The target, an MPN domain-containing protein from Pseudomonadota: MAGQDVFSAEVLGAIYRHAAETYPEECCGFVFADARVHRGENIQNQLNERSPEVYRRSAANGYTFAVADTLLLNRSLRGDNPVRVIYHSHPDVGAYFSREDEDKALFMGQPIHPVTYLVVDVRAGEAMGAKLFEWNGEGFVCSREFPGNP

The starting design, a 94-residue minibinder: MSLEEEIDEAIEKGDFEKAEKLLERMMELFFSGSATSKEEKKKKAEELLEKLEKVAEKLLKKIEKRSPEAAERLEKKLLEYFDRVMVFLNPLDR

Backbone model:
Amino acid sequence: MAGQDVFSAEVLGAIYRHAAETYPEECCGFVFADARVHRGENIQNQLNERSPEVYRRSAANGYTFAVADTLLLNRSLRGDNPVRVIYHSHPDVGAYFSREDEDKALFMGQPIHPVTYLVVDVRAGEAMGAKLFEWNGEGFVCSREFPGNP
Amino acid sequence: MSLEEEIDEAIEKGDFEKAEKLLERMMELFFSGSATSKEEKKKKAEELLEKLEKVAEKLLKKIEKRSPEAAERLEKKLLEYFDRVMVFLNPLDR
Repeated sequence: MAGQDVFSAEVLGAIYRHAAETYPEECCGFVFADARVHRGENIQNQLNERSPEVYRRSAANGYTFAVADTLLLNRSLRGDNPVRVIYHSHPDVGAYFSREDEDKALFMGQPIHPVTYLVVDVRAGEAMGAKLFEWNGEGFVCSREFPGNP
Repeated sequence: MSLEEEIDEAIEKGDFEKAEKLLERMMELFFSGSATSKEEKKKKAEELLEKLEKVAEKLLKKIEKRSPEAAERLEKKLLEYFDRVMVFLNPLDR
């Protein structure tokens, strides 16, 4: 984590607006090293509708980036402006890193991406705050907490 | 014709079922492969990722907002394969 922190009021505000606008569904997106926020397209409803036995969750309680967003993420990690944070929102359940969130972040017990994860707590269309989760070698742990917008 | 070129041709013709089967074979070759070292496996993973990215780009250009079911299935496979390959390239797990 050398270098500057990407979590300015402007960045958090953009993330919180995305989460509030997407409520009651989960939003997802990225923050690049230069602090730009990218809103991702959550295709969970499309996947759930087409393959419900494989994708059992809808966008109400799950997220999956579209292919174009995944391309952007993966390419950034090999370039000069890598994604530092993947974010998503939890409508009405709080900012915690669920087993499903861990399963999505891991492949065979190993982190897929060298990023941190921000989970936004959204209730009744309002972002109540967020928690940042980081891999410590054995699991994801909460490393920072952020207040909501009053 | 290389496997990558066959996949490109299948996508161009809209034969997404053929593209999916060819992509699966490309993944099988990687995971059953003869790489003898961790460094060789990482190099091959980088090459495979580049090929997957080219396939994804070709697919996105070929389809628009609504796509046939076979193209959507190919998109799902690409998402799965990206994750499987990216883990070999993640520097955090050393």

The site on the target includes a helical stretch with V67, A68, T70 and L71, the positively charged R50, R75 and R78, and a loop carrying F107, Q110, P111, I112, H113 and P114. The binder meets it with helices 3 and 4.

Every structure and binding outcome here comes from computation, with nothing measured. Each trial alters the reference, meaning the best design so far.

## Trial 1: P91L+L92K

Q: Binder residues P91 and L92, late in helix 4, both rest on target P114. Is predicted binding better or worse with P91L+L92K?

A: Worse, so the starting design stays the reference. L91 lies against target Q110, and K92 finds no steady partner. Binder N90 also loses its packing on target P114, which may be part of the cost.

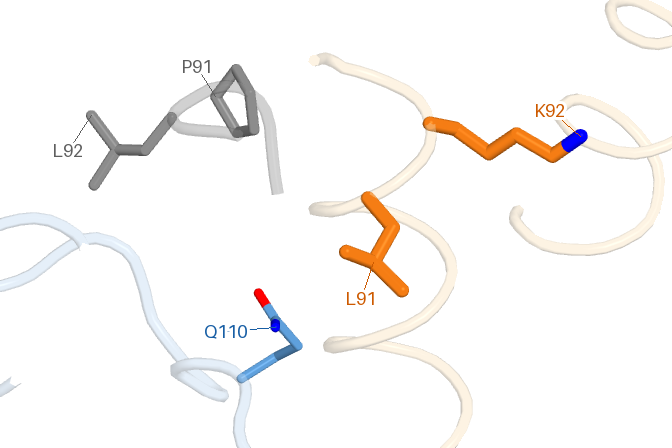
P91L+L92K near target Q110, with the old binder overlaid on the new pose, old side chains gray, new ones orange and target residues blue. In every panel, a dashed line is a polar contact in that particular model; the text counts only contacts that most of the models share.

## Trial 2: R84A+V87L

Q: Binder R84 touches target F107, and V87 touches target F107 and Q110. After R84A+V87L, should the binder hold on more or less avidly?

A: Far less avidly, the prediction says, and no reliable complex emerges. Alanine may give up useful packing, or leucine may crowd the target loop.

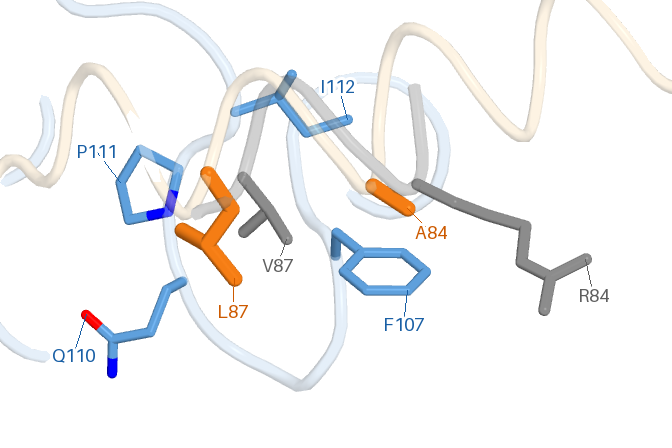
R84A+V87L beside target F107, Q110, P111 and I112.

## Trial 3: E57L+F82Y+N90H

Q: Binder E57 forms a salt bridge with target R75, and F82 covers target T70 and L71. Binder N90 hydrogen-bonds to the backbone of target P111 and touches P114. How does E57L+F82Y+N90H fare?

A: Far worse in the model, which cannot place the binder with confidence. A lost charge pair, a hydroxyl on a nonpolar surface or a disturbed backbone bond could each be responsible.

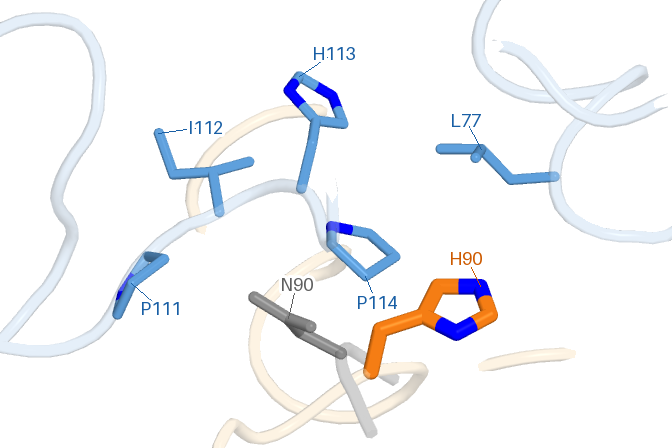
N90H with target L77 and loop residues P111 to P114.

## Trial 4: L60E+F82R

Q: Binder L60 sits against target V67 and A68, and F82 against target T70 and L71. Does L60E+F82R leave predicted binding better or worse?

A: Much worse, with no dependable binding mode. Both substitutions put charge against a largely hydrophobic surface, where shedding water is probably costly.

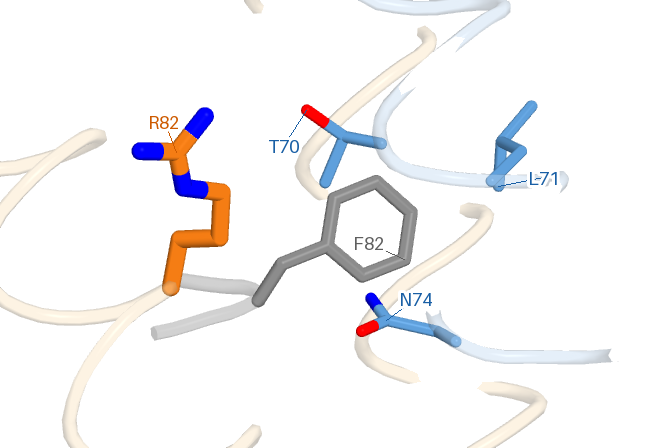
F82R with target T70, L71 and N74.

## Trial 5: L49F+E53Q+A56R

Q: On binder helix 3, L49 touches target R78 and A56 touches target L71. Binder E53 lies along target L71 and R75, forming salt bridges with R75 and R78. Is L49F+E53Q+A56R expected to bind more or less avidly?

A: Far less avidly, and its placement is uncertain. Removing an acid and adding an arginine near the target's arginines plausibly spoils the charge match, though added bulk could also matter.

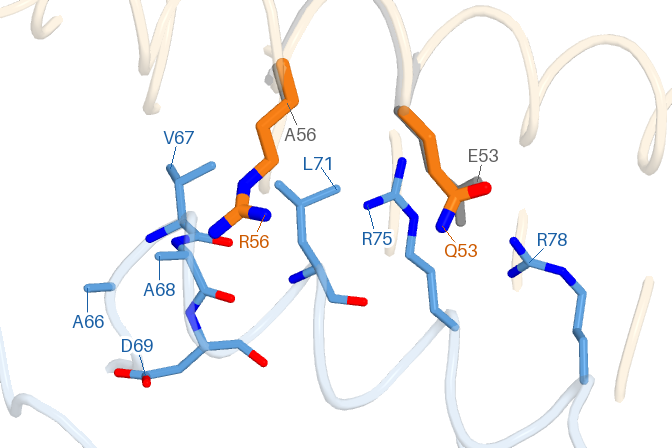
E53Q+A56R overlaid on the earlier pose, with target V67, A68, L71, R75 and R78.

## Trial 6: L79I+D83I+V87F

Q: Binder L79 contacts target V67 and T70, D83 contacts target I112, and V87 contacts target F107 and Q110. How does L79I+D83I+V87F compare with the reference?

A: It is predicted to fare far worse, with no trustworthy complex to inspect. Phenylalanine may be too large beside the loop, and the beta-branched isoleucines may suit the helix poorly.

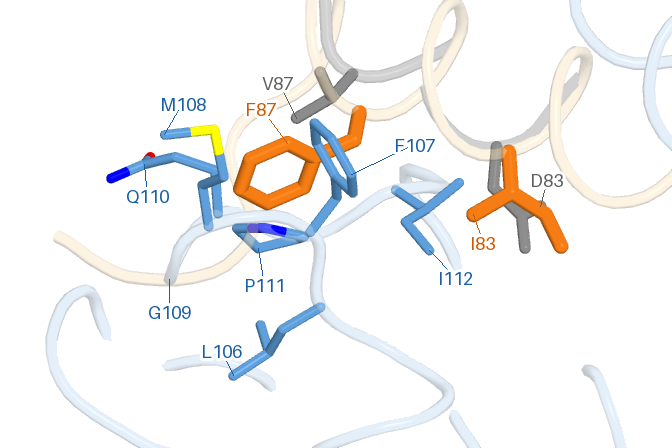
D83I+V87F overlaid on the earlier pose, beside target residues L106 to I112.

## Trial 7: V87A+P91K

Q: Binder V87 leans on target F107 and Q110, and P91 on target P114. Is modelled binding better or worse after V87A+P91K?

A: Better, and both substitutions enter the reference. A87 now meets target I112, while K91 only grazes target Q110. Binder M86 gains contact with target H113, and L92 leaves target P114. A smaller residue at 87 may let the helix settle against the loop, but the two effects cannot be separated.

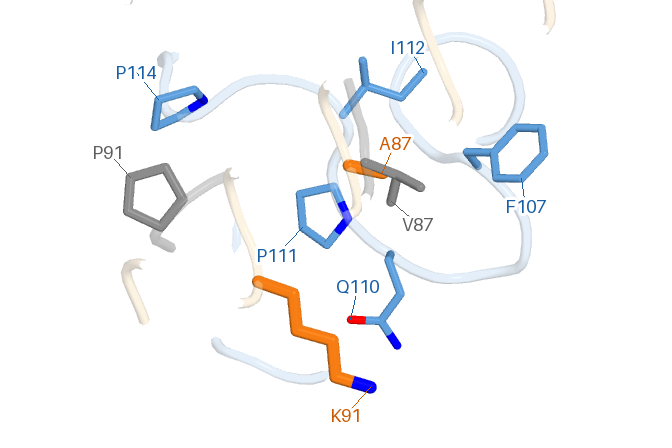
V87A+P91K with target F107, Q110, P111, I112 and P114.

## Trial 8: F82Q+N90Q

Q: In the new reference, binder F82 rests on target L71, while N90 bonds to the target's P111 backbone and touches P114. Should F82Q+N90Q bind more or less avidly?

A: Far less avidly, by prediction. Q82 merely brushes target T70, L71 and N74. Q90 still touches target P114 but loses the backbone bond, and binder M86 loses target H113. Glutamine seems too polar at 82 and perhaps too long at 90.

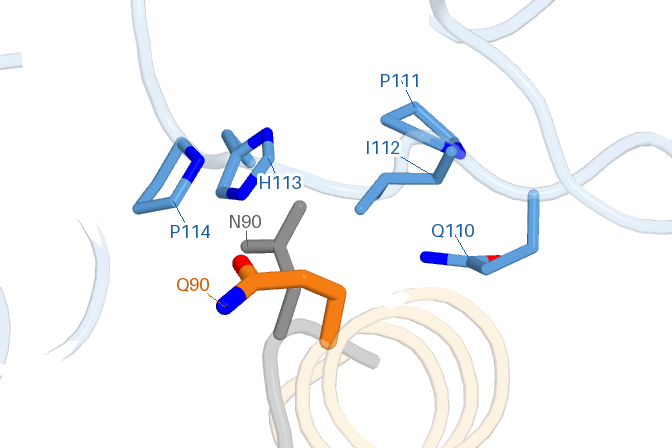
N90Q beside target loop residues Q110 to P114.

## Trial 9: E57R+E72Q+A87L

Q: Binder E57 and E72 form salt bridges with target R75 and R50 respectively, and A87 touches target I112. How does E57R+E72Q+A87L fare?

A: Far worse, as computed. R57 has no stable contact, Q72 touches target R50 without a salt bridge, and L87 shifts to target F107 and Q110. Binder E53, L79 and N90 lose their packing on target R75, V67 and P114 respectively. Lost charge pairing and bulk at 87 may together loosen the interface.

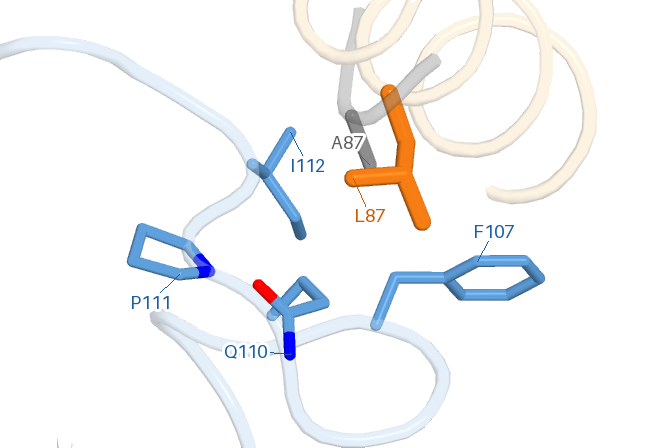
A87L with target F107, Q110, P111 and I112.

## Trial 10: A56D+M86S

Q: Binder A56 touches target L71, and M86 reaches target N74, L77 and H113. Does A56D+M86S make predicted binding better or worse?

A: Much worse, and the model settles on no convincing arrangement. Serine probably cannot span the target's helix and loop as methionine does, while aspartate would put a charge beside a leucine.

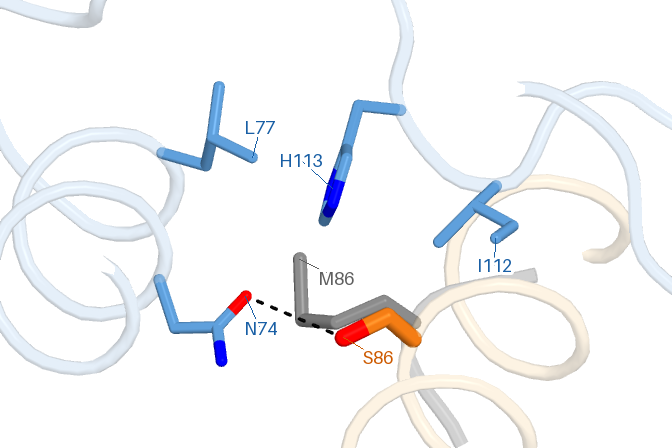
M86S with target N74, L77, I112 and H113.

## Trial 11: E53D+R94Q

Q: Binder E53 lies against target L71 and R75 and pairs with R75 and R78. The binder's terminal R94 hydrogen-bonds to target Q110 and touches P111. After E53D+R94Q, is binding expected to be more or less avid?

A: More avid, and both substitutions carry forward. D53 keeps the salt bridges without the packing, Q94 only skims target Q110, and binder K76 leaves target Y55. The shorter acid may hold the arginines with less flexibility to lose, but the contacts alone do not explain the gain.

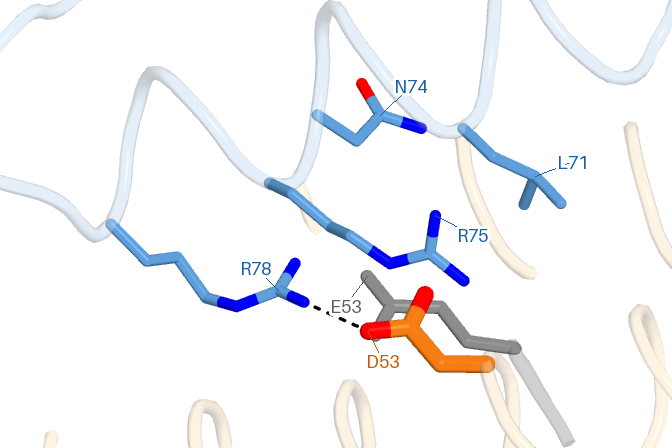
E53D with target L71, N74, R75 and R78.

## Trial 12: L49A+I63M+F82W

Q: Binder L49 touches target R78, F82 touches target L71, and I63, in a binder loop, has no steady target contact. How does L49A+I63M+F82W fare?

A: Better in the prediction, so it becomes the reference. W82 spreads over target V67, T70 and L71, A49 still touches target R78, and M63 has no lasting partner. Binder E50 gains a salt bridge to target R75, D53 and L60 pick up target L71 and A68 respectively, and A56 loses target L71. The broader ring may cover the hydrophobic patch more fully, and alanine may make room for the acids, though no substitution is tested alone.

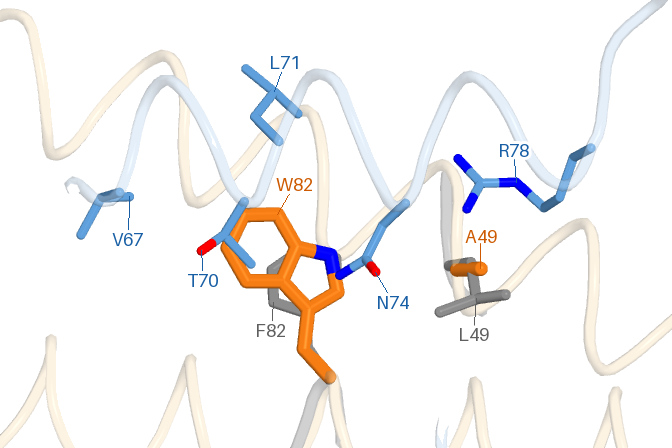
L49A+F82W with target V67, T70, L71, N74 and R78.

## Trial 13: E75K+R84Q

Q: Binder E75 pairs with target R50 and touches V67, while binder R84 rests on target F107. Is computed binding better or worse with E75K+R84Q?

A: Far worse. K75 still touches target V67 and Q84 still touches target F107, but the salt bridge from position 75 is gone. Charge reversal beside target R50 is the likelier cause, although R84Q may contribute.

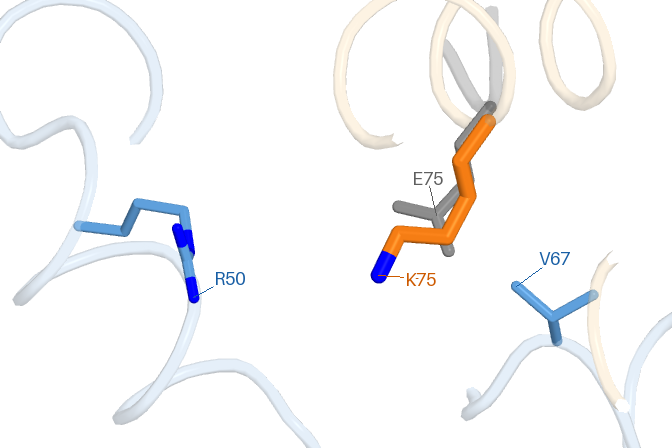
E75K with target R50 and V67.

## Trial 14: D53R+R84Q

Q: Binder D53 touches target L71 and pairs with R75 and R78, and binder R84 contacts target F107. Should D53R+R84Q bind more or less avidly?

A: Far less avidly, according to the model, which finds no reliable fit. R53 probably repels the target's arginines. R84Q is shared with the previous trial, so its own cost remains unknown.

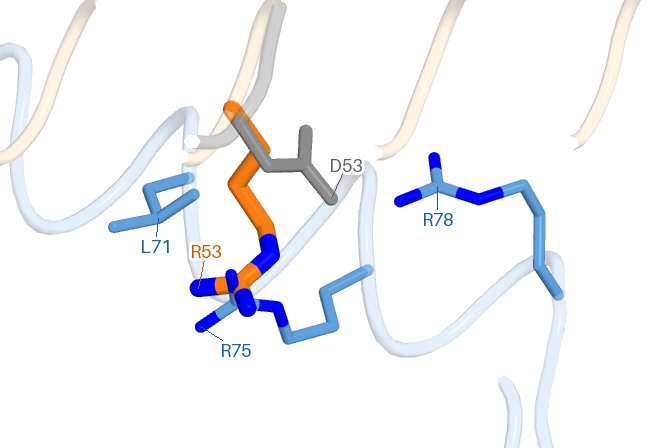
D53R overlaid on the earlier pose, with target L71, R75 and R78.

## Trial 15: E50L+E57Q

Q: Binder E50 forms salt bridges with target R75 and R78, and E57 with target R75. How does E50L+E57Q compare with the reference?

A: It is predicted to fare far worse, with no well-defined complex. Neither charge is reversed, which suggests that simply neutralizing these acids is costly, even with binder D53 in place.

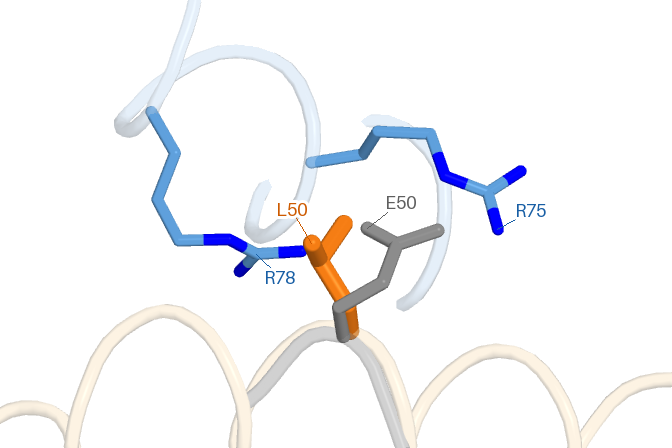
E50L overlaid on the earlier pose, with target R75 and R78.

## Trial 16: D53E+E75D

Q: Binder D53 pairs with target R75 and R78 and touches L71, while binder E75 pairs with target R50 and touches V67. Does D53E+E75D leave predicted binding better or worse?

A: Far worse, and the binder's position is unresolved. Both charges are preserved, so side-chain length probably matters. Earlier references dock with glutamate at 53, which casts some suspicion on the shortened acid at 75.

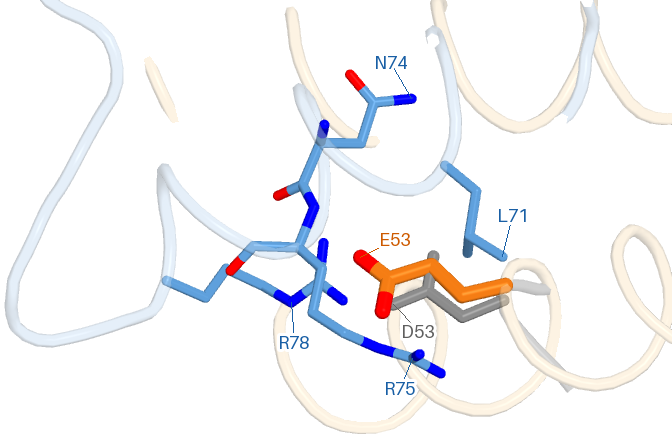
D53E overlaid on the earlier pose, with target L71, N74, R75 and R78.

## The resulting design

The best design comes from trial 12 and is predicted to bind far better than the start. It carries L49A+E53D+I63M+F82W+V87A+P91K+R94Q.

Its sequence: MSLEEEIDEAIEKGDFEKAEKLLERMMELFFSGSATSKEEKKKKAEELAEKLDKVAEKLLKKMEKRSPEAAERLEKKLLEYWDRVMAFLNKLDQ

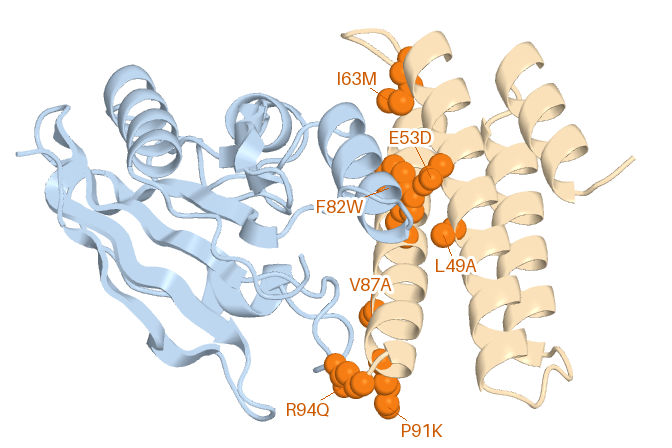
The whole final complex, with the target pale blue, the binder pale orange and side chains that differ from the start as orange spheres.

## What this target wants

Because every trial combines substitutions, the preferences at single positions are inferences. The predictions favor acids facing the target's arginines: binder E50, D53 and E57 around target R75 and R78, and binder E72 and E75 at target R50. Length seems to count too, with aspartate at 53 and glutamate at 75 the preferred pairing.

On the hydrophobic patch around target V67 and L71, they favor binder L60 and a broad aromatic ring, tryptophan, at 82. Toward the target loop, they favor a long nonpolar methionine at 86, a small alanine at 87, and asparagine at 90 to bond with the target's P111 backbone. Binder D83 and R84 add packing on target I112 and F107.

The predictions argue against neutralizing or reversing the acids, placing charged or strongly polar groups on the hydrophobic patch, shortening binder M86, replacing N90, or adding bulk at 87.